A binder for this site had to cover oily side chains on two helices while accommodating the lysines and glutamates around them. Burying a nonpolar group is generally favorable, but burying a charge without a partner is costly, and here the two lay side by side. The target was an HMA domain-containing protein from Mycoplasmatota, possibly just one domain of it, and the binder was a 123-residue nanobody.

Target sequence: MTTTRRFSVPIKCASCNVTFEKLFSKYEDLQWFANVSEKILKIVADEEKYSDEFIEELLKSVGYVAERID

Starting nanobody: QVKLEESGGGSVQAGGSLRLSCAASGHLGENIVMGWFRQVPGKEREGVARILVAVDLPWYADSVRDRFTISQDNAKNTVYLQMNSLKLEDTAIYYCTLIQLHPGRRERRLEVWGQGTQVTVSS

All structures and binding changes here were computed from modelled interfaces, not measured. Residues are numbered sequentially along each chain, not by an antibody scheme. Each mutant was made from, and compared with, the best nanobody so far, called the parent.

The first mutant, A54L/R105P, changed two peripheral residues. Ala54 in CDR2 grazed target Lys26, and Arg105 in CDR3 grazed target Glu48 and Ser51. Due to the pair, the predicted interaction was undermined. No reliable pose emerged, so neither mutation could be singled out, and the parent was retained.

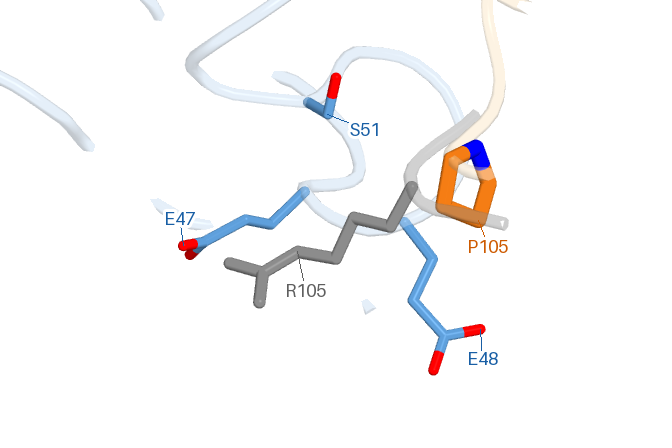
R105P near target Glu47, Glu48 and Ser51, with the old side chain gray, the new one orange and target residues blue. Here and below, any dashes link polar atoms that lie close in one sampled model; the description keeps to bonds found in a majority of the models.

Next came R105P alone, again removing the light contact with target Glu48 and Ser51. It hurt predicted binding. The pose was again uncertain. Proline restricts the backbone and lacks an amide hydrogen, which may have mattered in this version of CDR3.

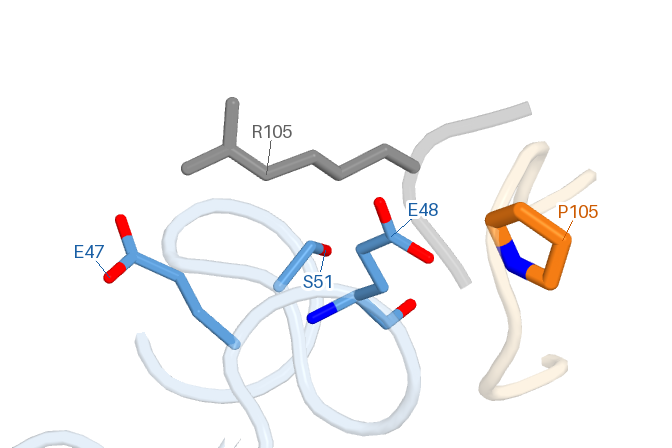
R105P beside target Glu47, Glu48 and Ser51.

G104I/R105P also replaced Gly104, which brushed target Glu48, Lys49 and Ser51. For this binder, the combination was predicted to hinder binding severely. It had no dependable pose and fared worse than proline alone, suggesting that a branched, oily residue before the proline further strained the loop or suited that polar edge poorly.

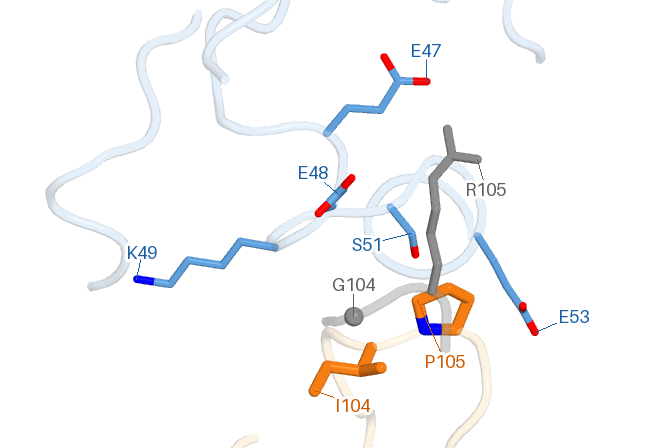
G104I and R105P near target Glu47, Glu48, Lys49, Ser51 and Glu53.

R50F/R105H replaced the peripheral Arg105 together with CDR2's Arg50, which lay against target Ser61 and hydrogen-bonded to the backbone of Lys60 and Ser61. With these mutations, the modelled interaction was badly undermined. The pose could not be resolved. Phenylalanine cannot donate those hydrogen bonds, a plausible cause, though the histidine may have contributed.

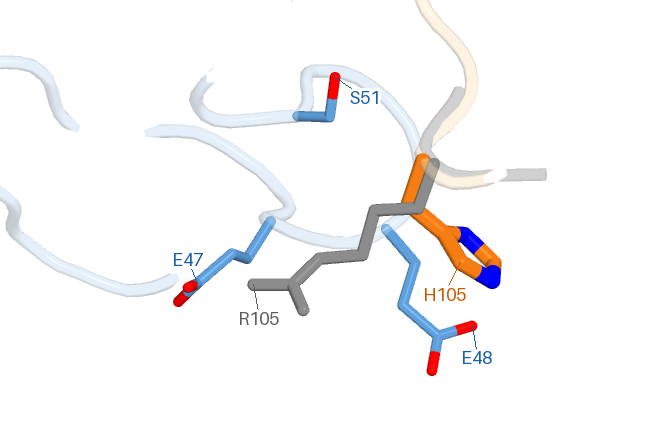
R105H beside target Glu47, Glu48 and Ser51.

Consider L57A/R109T. Leu57 in CDR2 nestled among target Lys22, Leu23 and Val62, while Arg109 in CDR3 only skimmed target Glu57. The pair hurt predicted binding greatly and left no trustworthy pose. Trimming leucine to a methyl group probably uncovered a hydrophobic patch, although the lost arginine could also have mattered.

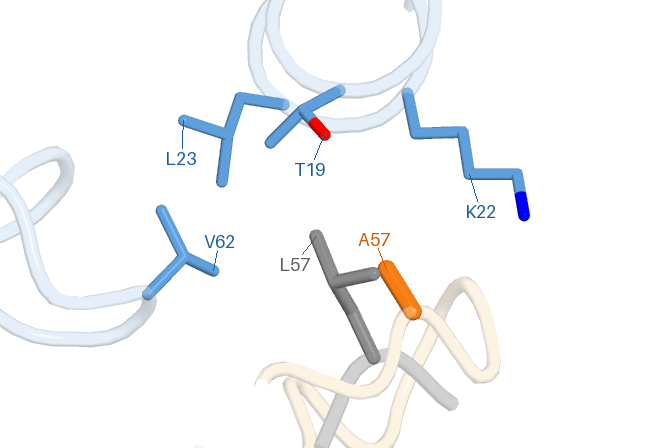
L57A among target Thr19, Lys22, Leu23 and Val62.

N31H/P103M altered both sides of target Phe54. Asn31 in CDR1 touched that ring and hydrogen-bonded to target Lys26 and Tyr27; Pro103 in CDR3 touched it too and made a backbone hydrogen bond with target Ser51. For this binder, the pair helped predicted binding and became the parent.

His31 kept the Tyr27 hydrogen bond, lost the one to Lys26, and rested against Tyr27 and Phe54. Met103 lacked the Ser51 bond but spread across target Lys49, Tyr50 and Phe54, while Arg109 gained contact and a salt bridge with target Glu57. Broader coverage of the aromatics likely helped, though the credit could not be divided.

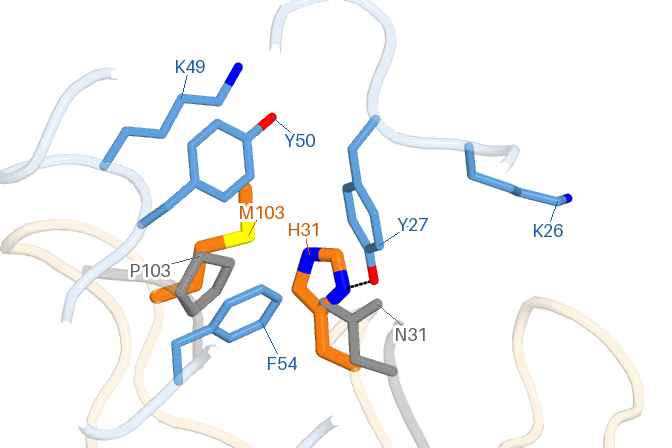
P103M and N31H with target Lys26, Tyr27, Lys49, Tyr50 and Phe54.

A54L was then tried alone, where alanine had scarcely reached target Lys26. Due to this mutation, the computed interaction was reinforced, and it was carried forward. Leu54 lay against Lys26, probably using the hydrocarbon stretch of lysine as a nonpolar surface. Its earlier pairing with R105P had revealed no such benefit.

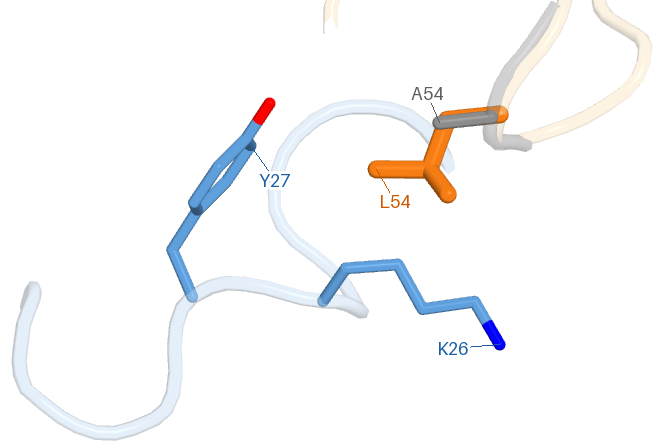
A54L beside target Lys26 and Tyr27.

E107G removed a CDR3 side chain that had no persistent target contact. It left predicted binding essentially unchanged, and the parent stayed. Glycine made no lasting contact either, so the glutamate was apparently dispensable.

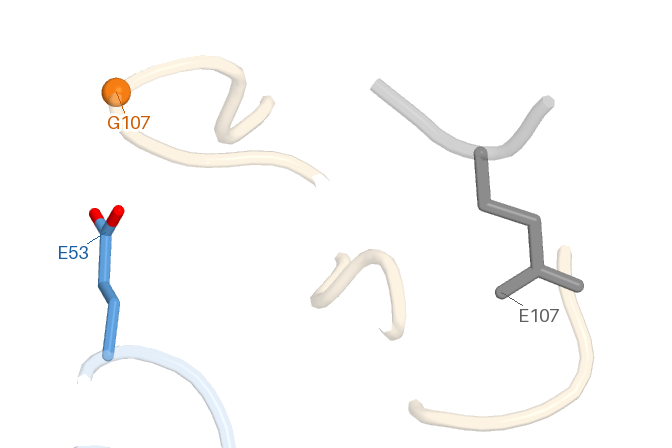
E107G near target Glu53, with the old binder superimposed on the new pose.

Q100E put a charge on another CDR3 residue without a stable target contact. For this binder, it was predicted to be binding-neutral and was not kept. Glu100 also stayed clear of the target, presumably leaving its charge in water.

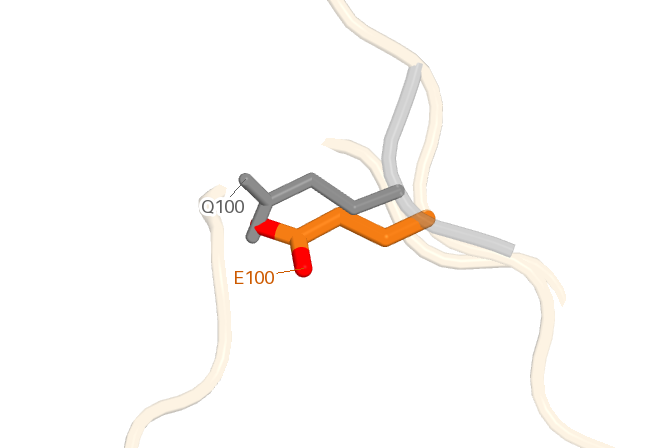
Q100E, with no target residue close enough to be drawn.

L57D/L101T changed two leucines: Leu57, against target Lys22, Leu23 and Val62, and Leu101, against target Phe54, Glu57 and Leu58. Owing to the pair, the predicted interaction was severely undermined. No credible pose remained. Both replacements were smaller and more polar, so they likely gave up hydrophobic burial, and aspartate would be costly to strip of water.

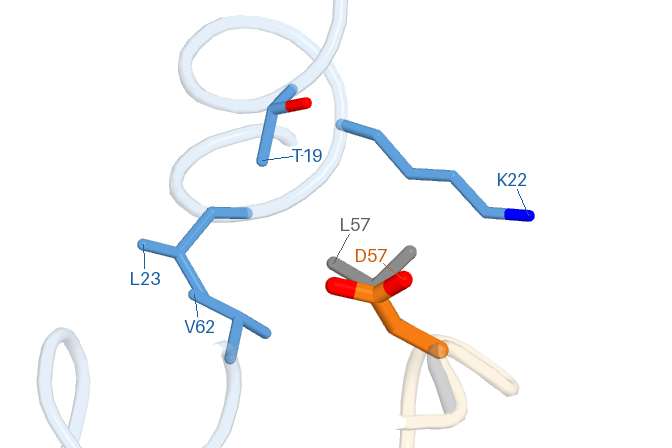
L57D among target Thr19, Lys22, Leu23 and Val62, with the mutant superimposed on the earlier design's pose.

Take L52K/L54S, both in CDR2, where Leu52 contacted target Leu58 and Leu54 contacted target Lys26. It hurt predicted binding badly, with no settled pose. Lysine probably brought a charge onto a nonpolar surface while serine surrendered the reach of leucine, but their shares were not separated.

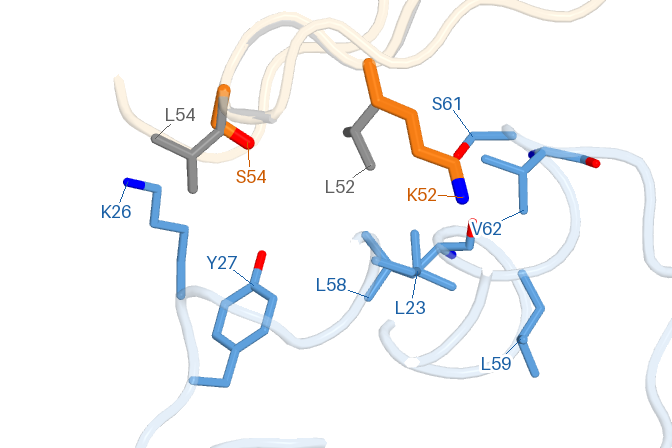
L52K and L54S near target Leu23, Lys26, Tyr27, Leu58, Leu59, Ser61 and Val62, with the mutant superimposed on the earlier design's pose.

R50Q/G104K changed two residues that bonded to target backbone: Arg50 to Lys60 and Ser61, and Gly104, through its own backbone in this parent, to Lys49. For this binder, the pair was binding-neutral in the model and was not adopted.

Gln50 kept its contact and hydrogen bond with Ser61, while Lys104 only brushed target Glu48, Lys49 and Ser51. Met103 gained backbone hydrogen bonds to Ser51, Arg105 formed a salt bridge with target Glu53, and Arg109 lost its packing against target Glu57. Gains and losses may have cancelled. Unlike phenylalanine, glutamine could still donate a hydrogen bond.

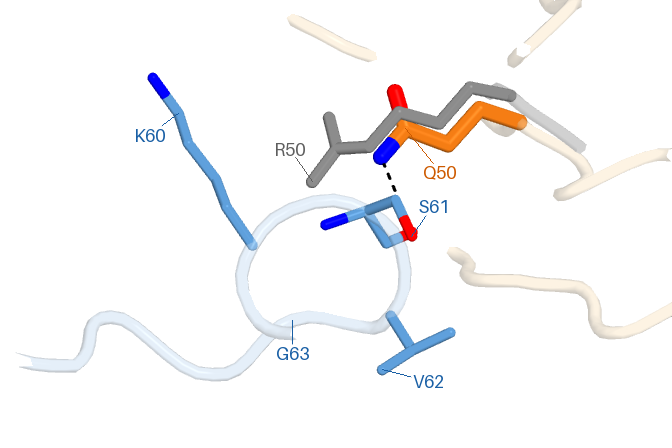
R50Q beside target Lys60, Ser61, Val62 and Gly63.

L54Y/W59F replaced Leu54, against target Lys26, and CDR2's Trp59, against target Val62. Due to these mutations, the predicted interaction was strongly undermined. Yet Tyr54 touched target Lys26 and Tyr27, and Phe59 touched target Val62 and Gly63. Leu57 lost target Leu23, hinting that CDR2 had shifted, but the contacts did not fully explain so large a drop.

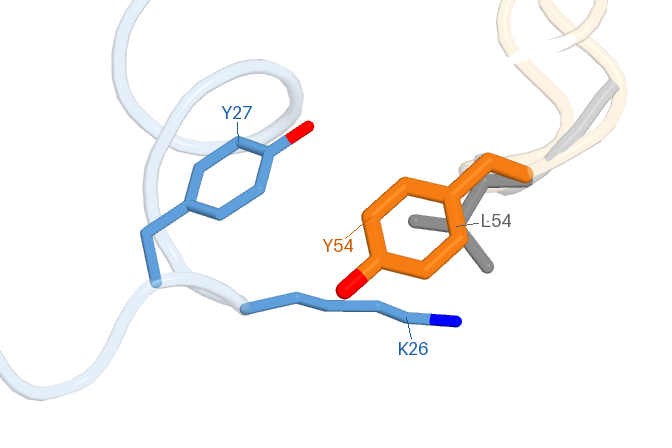
L54Y beside target Lys26 and Tyr27.

R105P was revisited in this parent, where Arg105 had no steady target contact. It did not appreciably change predicted binding, and the parent stayed. Pro105 made no regular contact either. The penalty in the starting nanobody evidently depended on context, perhaps because replacing Pro103 had changed how the loop sat.

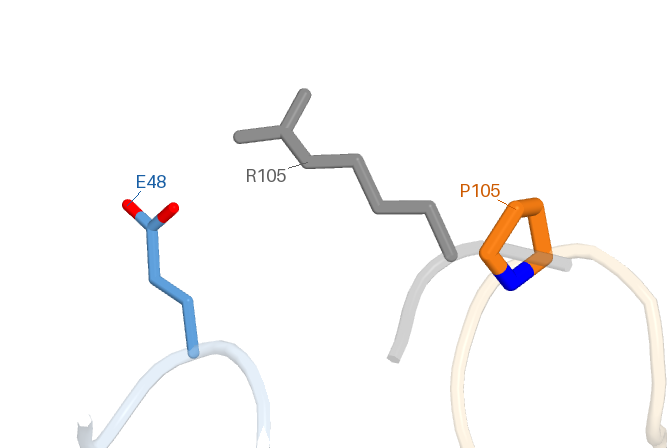
R105P near target Glu48.

L52W enlarged the residue resting on target Leu58. For this binder, it hindered predicted binding. Trp52 kept Leu58 and hydrogen-bonded to target Tyr27, which Leu54 now touched too. However, Leu101 lost target Leu58, and Arg109 came close to the like-charged target Lys60. The indole probably crowded a neighbor off the hydrophobic center, outweighing its new bond.

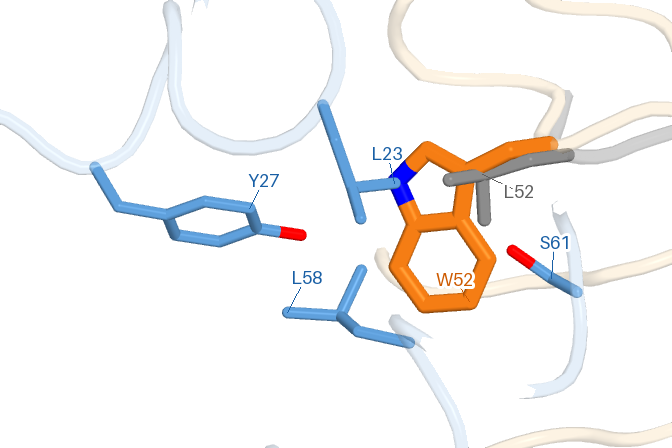
L52W among target Leu23, Tyr27, Leu58 and Ser61.

V33D/G104E introduced two acids, at CDR1's Val33, which contacted target Ser61, and at Gly104, backbone-bonded to target Lys49. As a result, the modelled interaction was greatly undermined. Asp33 hydrogen-bonded to Ser61, but Arg50 lost its hold on target Lys60 and Ser61, and Glu104 only grazed target Glu48, Lys49 and Ser51. The aspartate may have diverted Arg50, and Glu48 may have repelled the new glutamate.

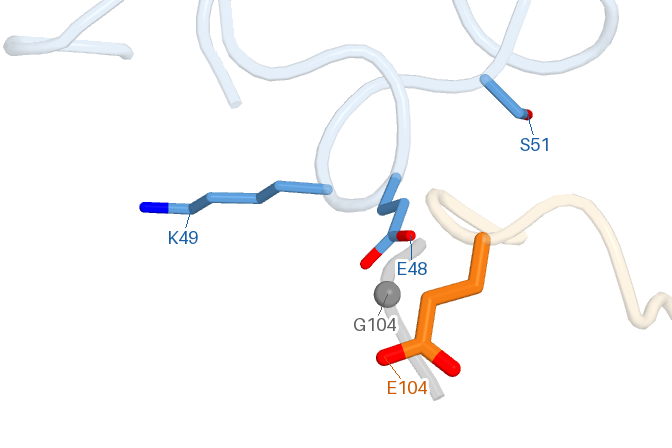
G104E near target Glu48, Lys49 and Ser51.

V33H changed that same valine against target Ser61 on its own. It hurt predicted binding severely. His33 still touched Ser61, so the contacts offered no explanation. The position may simply have needed a compact, nonpolar side chain, which neither histidine nor aspartate provides.

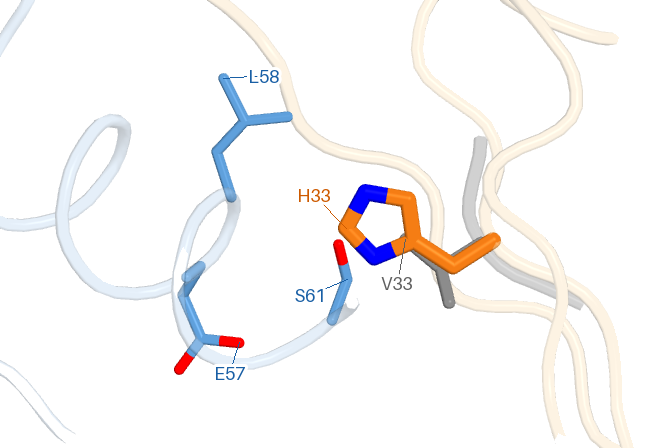
V33H near target Glu57, Leu58 and Ser61.

L101F/G104R replaced Leu101, against target Phe54, Glu57 and Leu58, and Gly104, with its backbone bond to target Lys49. For this binder, the pair helped predicted binding greatly and became the parent.

Phe101 met the same three residues, plausibly filling the space better, and Arg104 hydrogen-bonded to the backbone of target Glu48 in place of the Lys49 bond. Arg109 lost packing against Glu57 and approached target Lys60. Met103 gained backbone hydrogen bonds to target Ser51, but these had also appeared in the neutral R50Q/G104K and were unlikely to explain the gain alone. Neither mutation was tested separately.

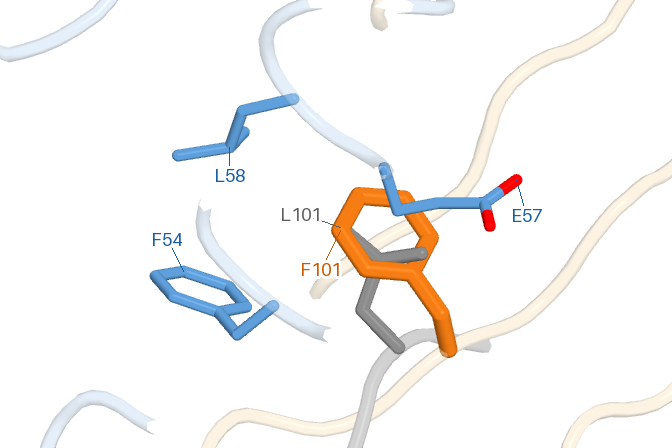
L101F against target Phe54, Glu57 and Leu58.

R105Y/R109Q replaced two arginines. Arg105 skimmed target Ser51 and Glu53, while Arg109 formed a salt bridge with target Glu57 close to target Lys60. Due to the pair, the predicted interaction was undermined, and the parent stayed. Tyr105 lay against Ser51 and hydrogen-bonded to the backbone of target Asp52, but Gln109 hardly reached Glu57. Losing the salt bridge and positive charge beside this acidic stretch probably outweighed the new contacts.

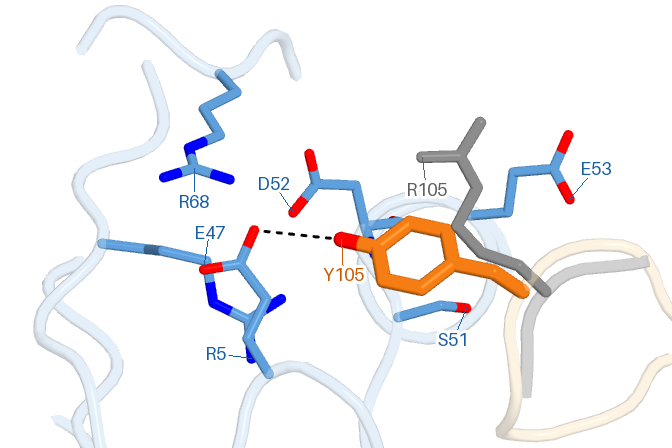
R105Y near target Arg5, Glu47, Ser51, Asp52, Glu53 and Arg68.

The best design overall was N31H/A54L/L101F/P103M/G104R, with a confidently modelled interface and far better predicted binding than the start.

Final nanobody: QVKLEESGGGSVQAGGSLRLSCAASGHLGEHIVMGWFRQVPGKEREGVARILVLVDLPWYADSVRDRFTISQDNAKNTVYLQMNSLKLEDTAIYYCTLIQFHMRRRERRLEVWGQGTQVTVSS

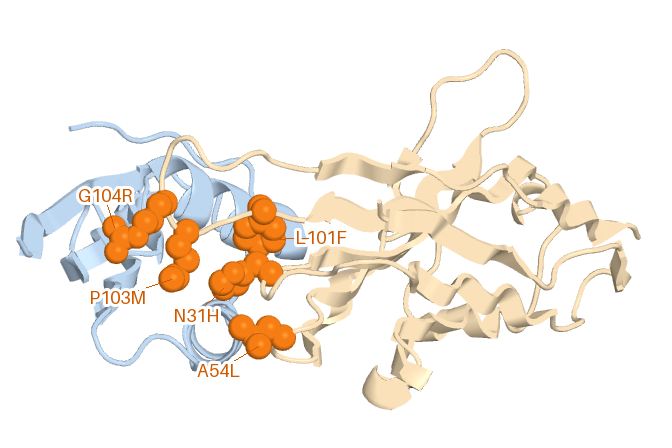
The whole final complex, with the target pale blue, the binder pale orange and side chains that differ from the start as orange spheres.

The predictions favored well-fitted nonpolar cover of the target's helices: Phe101 on target Phe54 and Leu58, Leu52 on Leu58, Leu57 on Leu23 and Val62, and Trp59 on Val62 and Gly63. Around this center, Leu54 and Val55 lay along target Lys26, His31 hydrogen-bonded to target Tyr27, and Met103 spanned target Lys49, Tyr50 and Phe54. Only A54L was shown to help by itself; the other gains came in pairs.

At the rim, the predictions favored hydrogen-bond donors and positive charge: arginine, or possibly glutamine, at nanobody position 50 for the target backbone around Ser61, Arg104 for the backbone of target Glu48, and Arg109 for target Glu57. Positions 100 and 107 tolerated the changes tried, while proline at 105 depended on the parent.

The predictions argued against small or polar replacements for the contact leucines, tryptophan at 52, and histidine at 33. Mutants carrying an acid at 33 and 104, phenylalanine at 50, or L54Y/W59F also fared badly. Extra contacts tended not to pay when they came at the expense of a neighbor's hold on the target.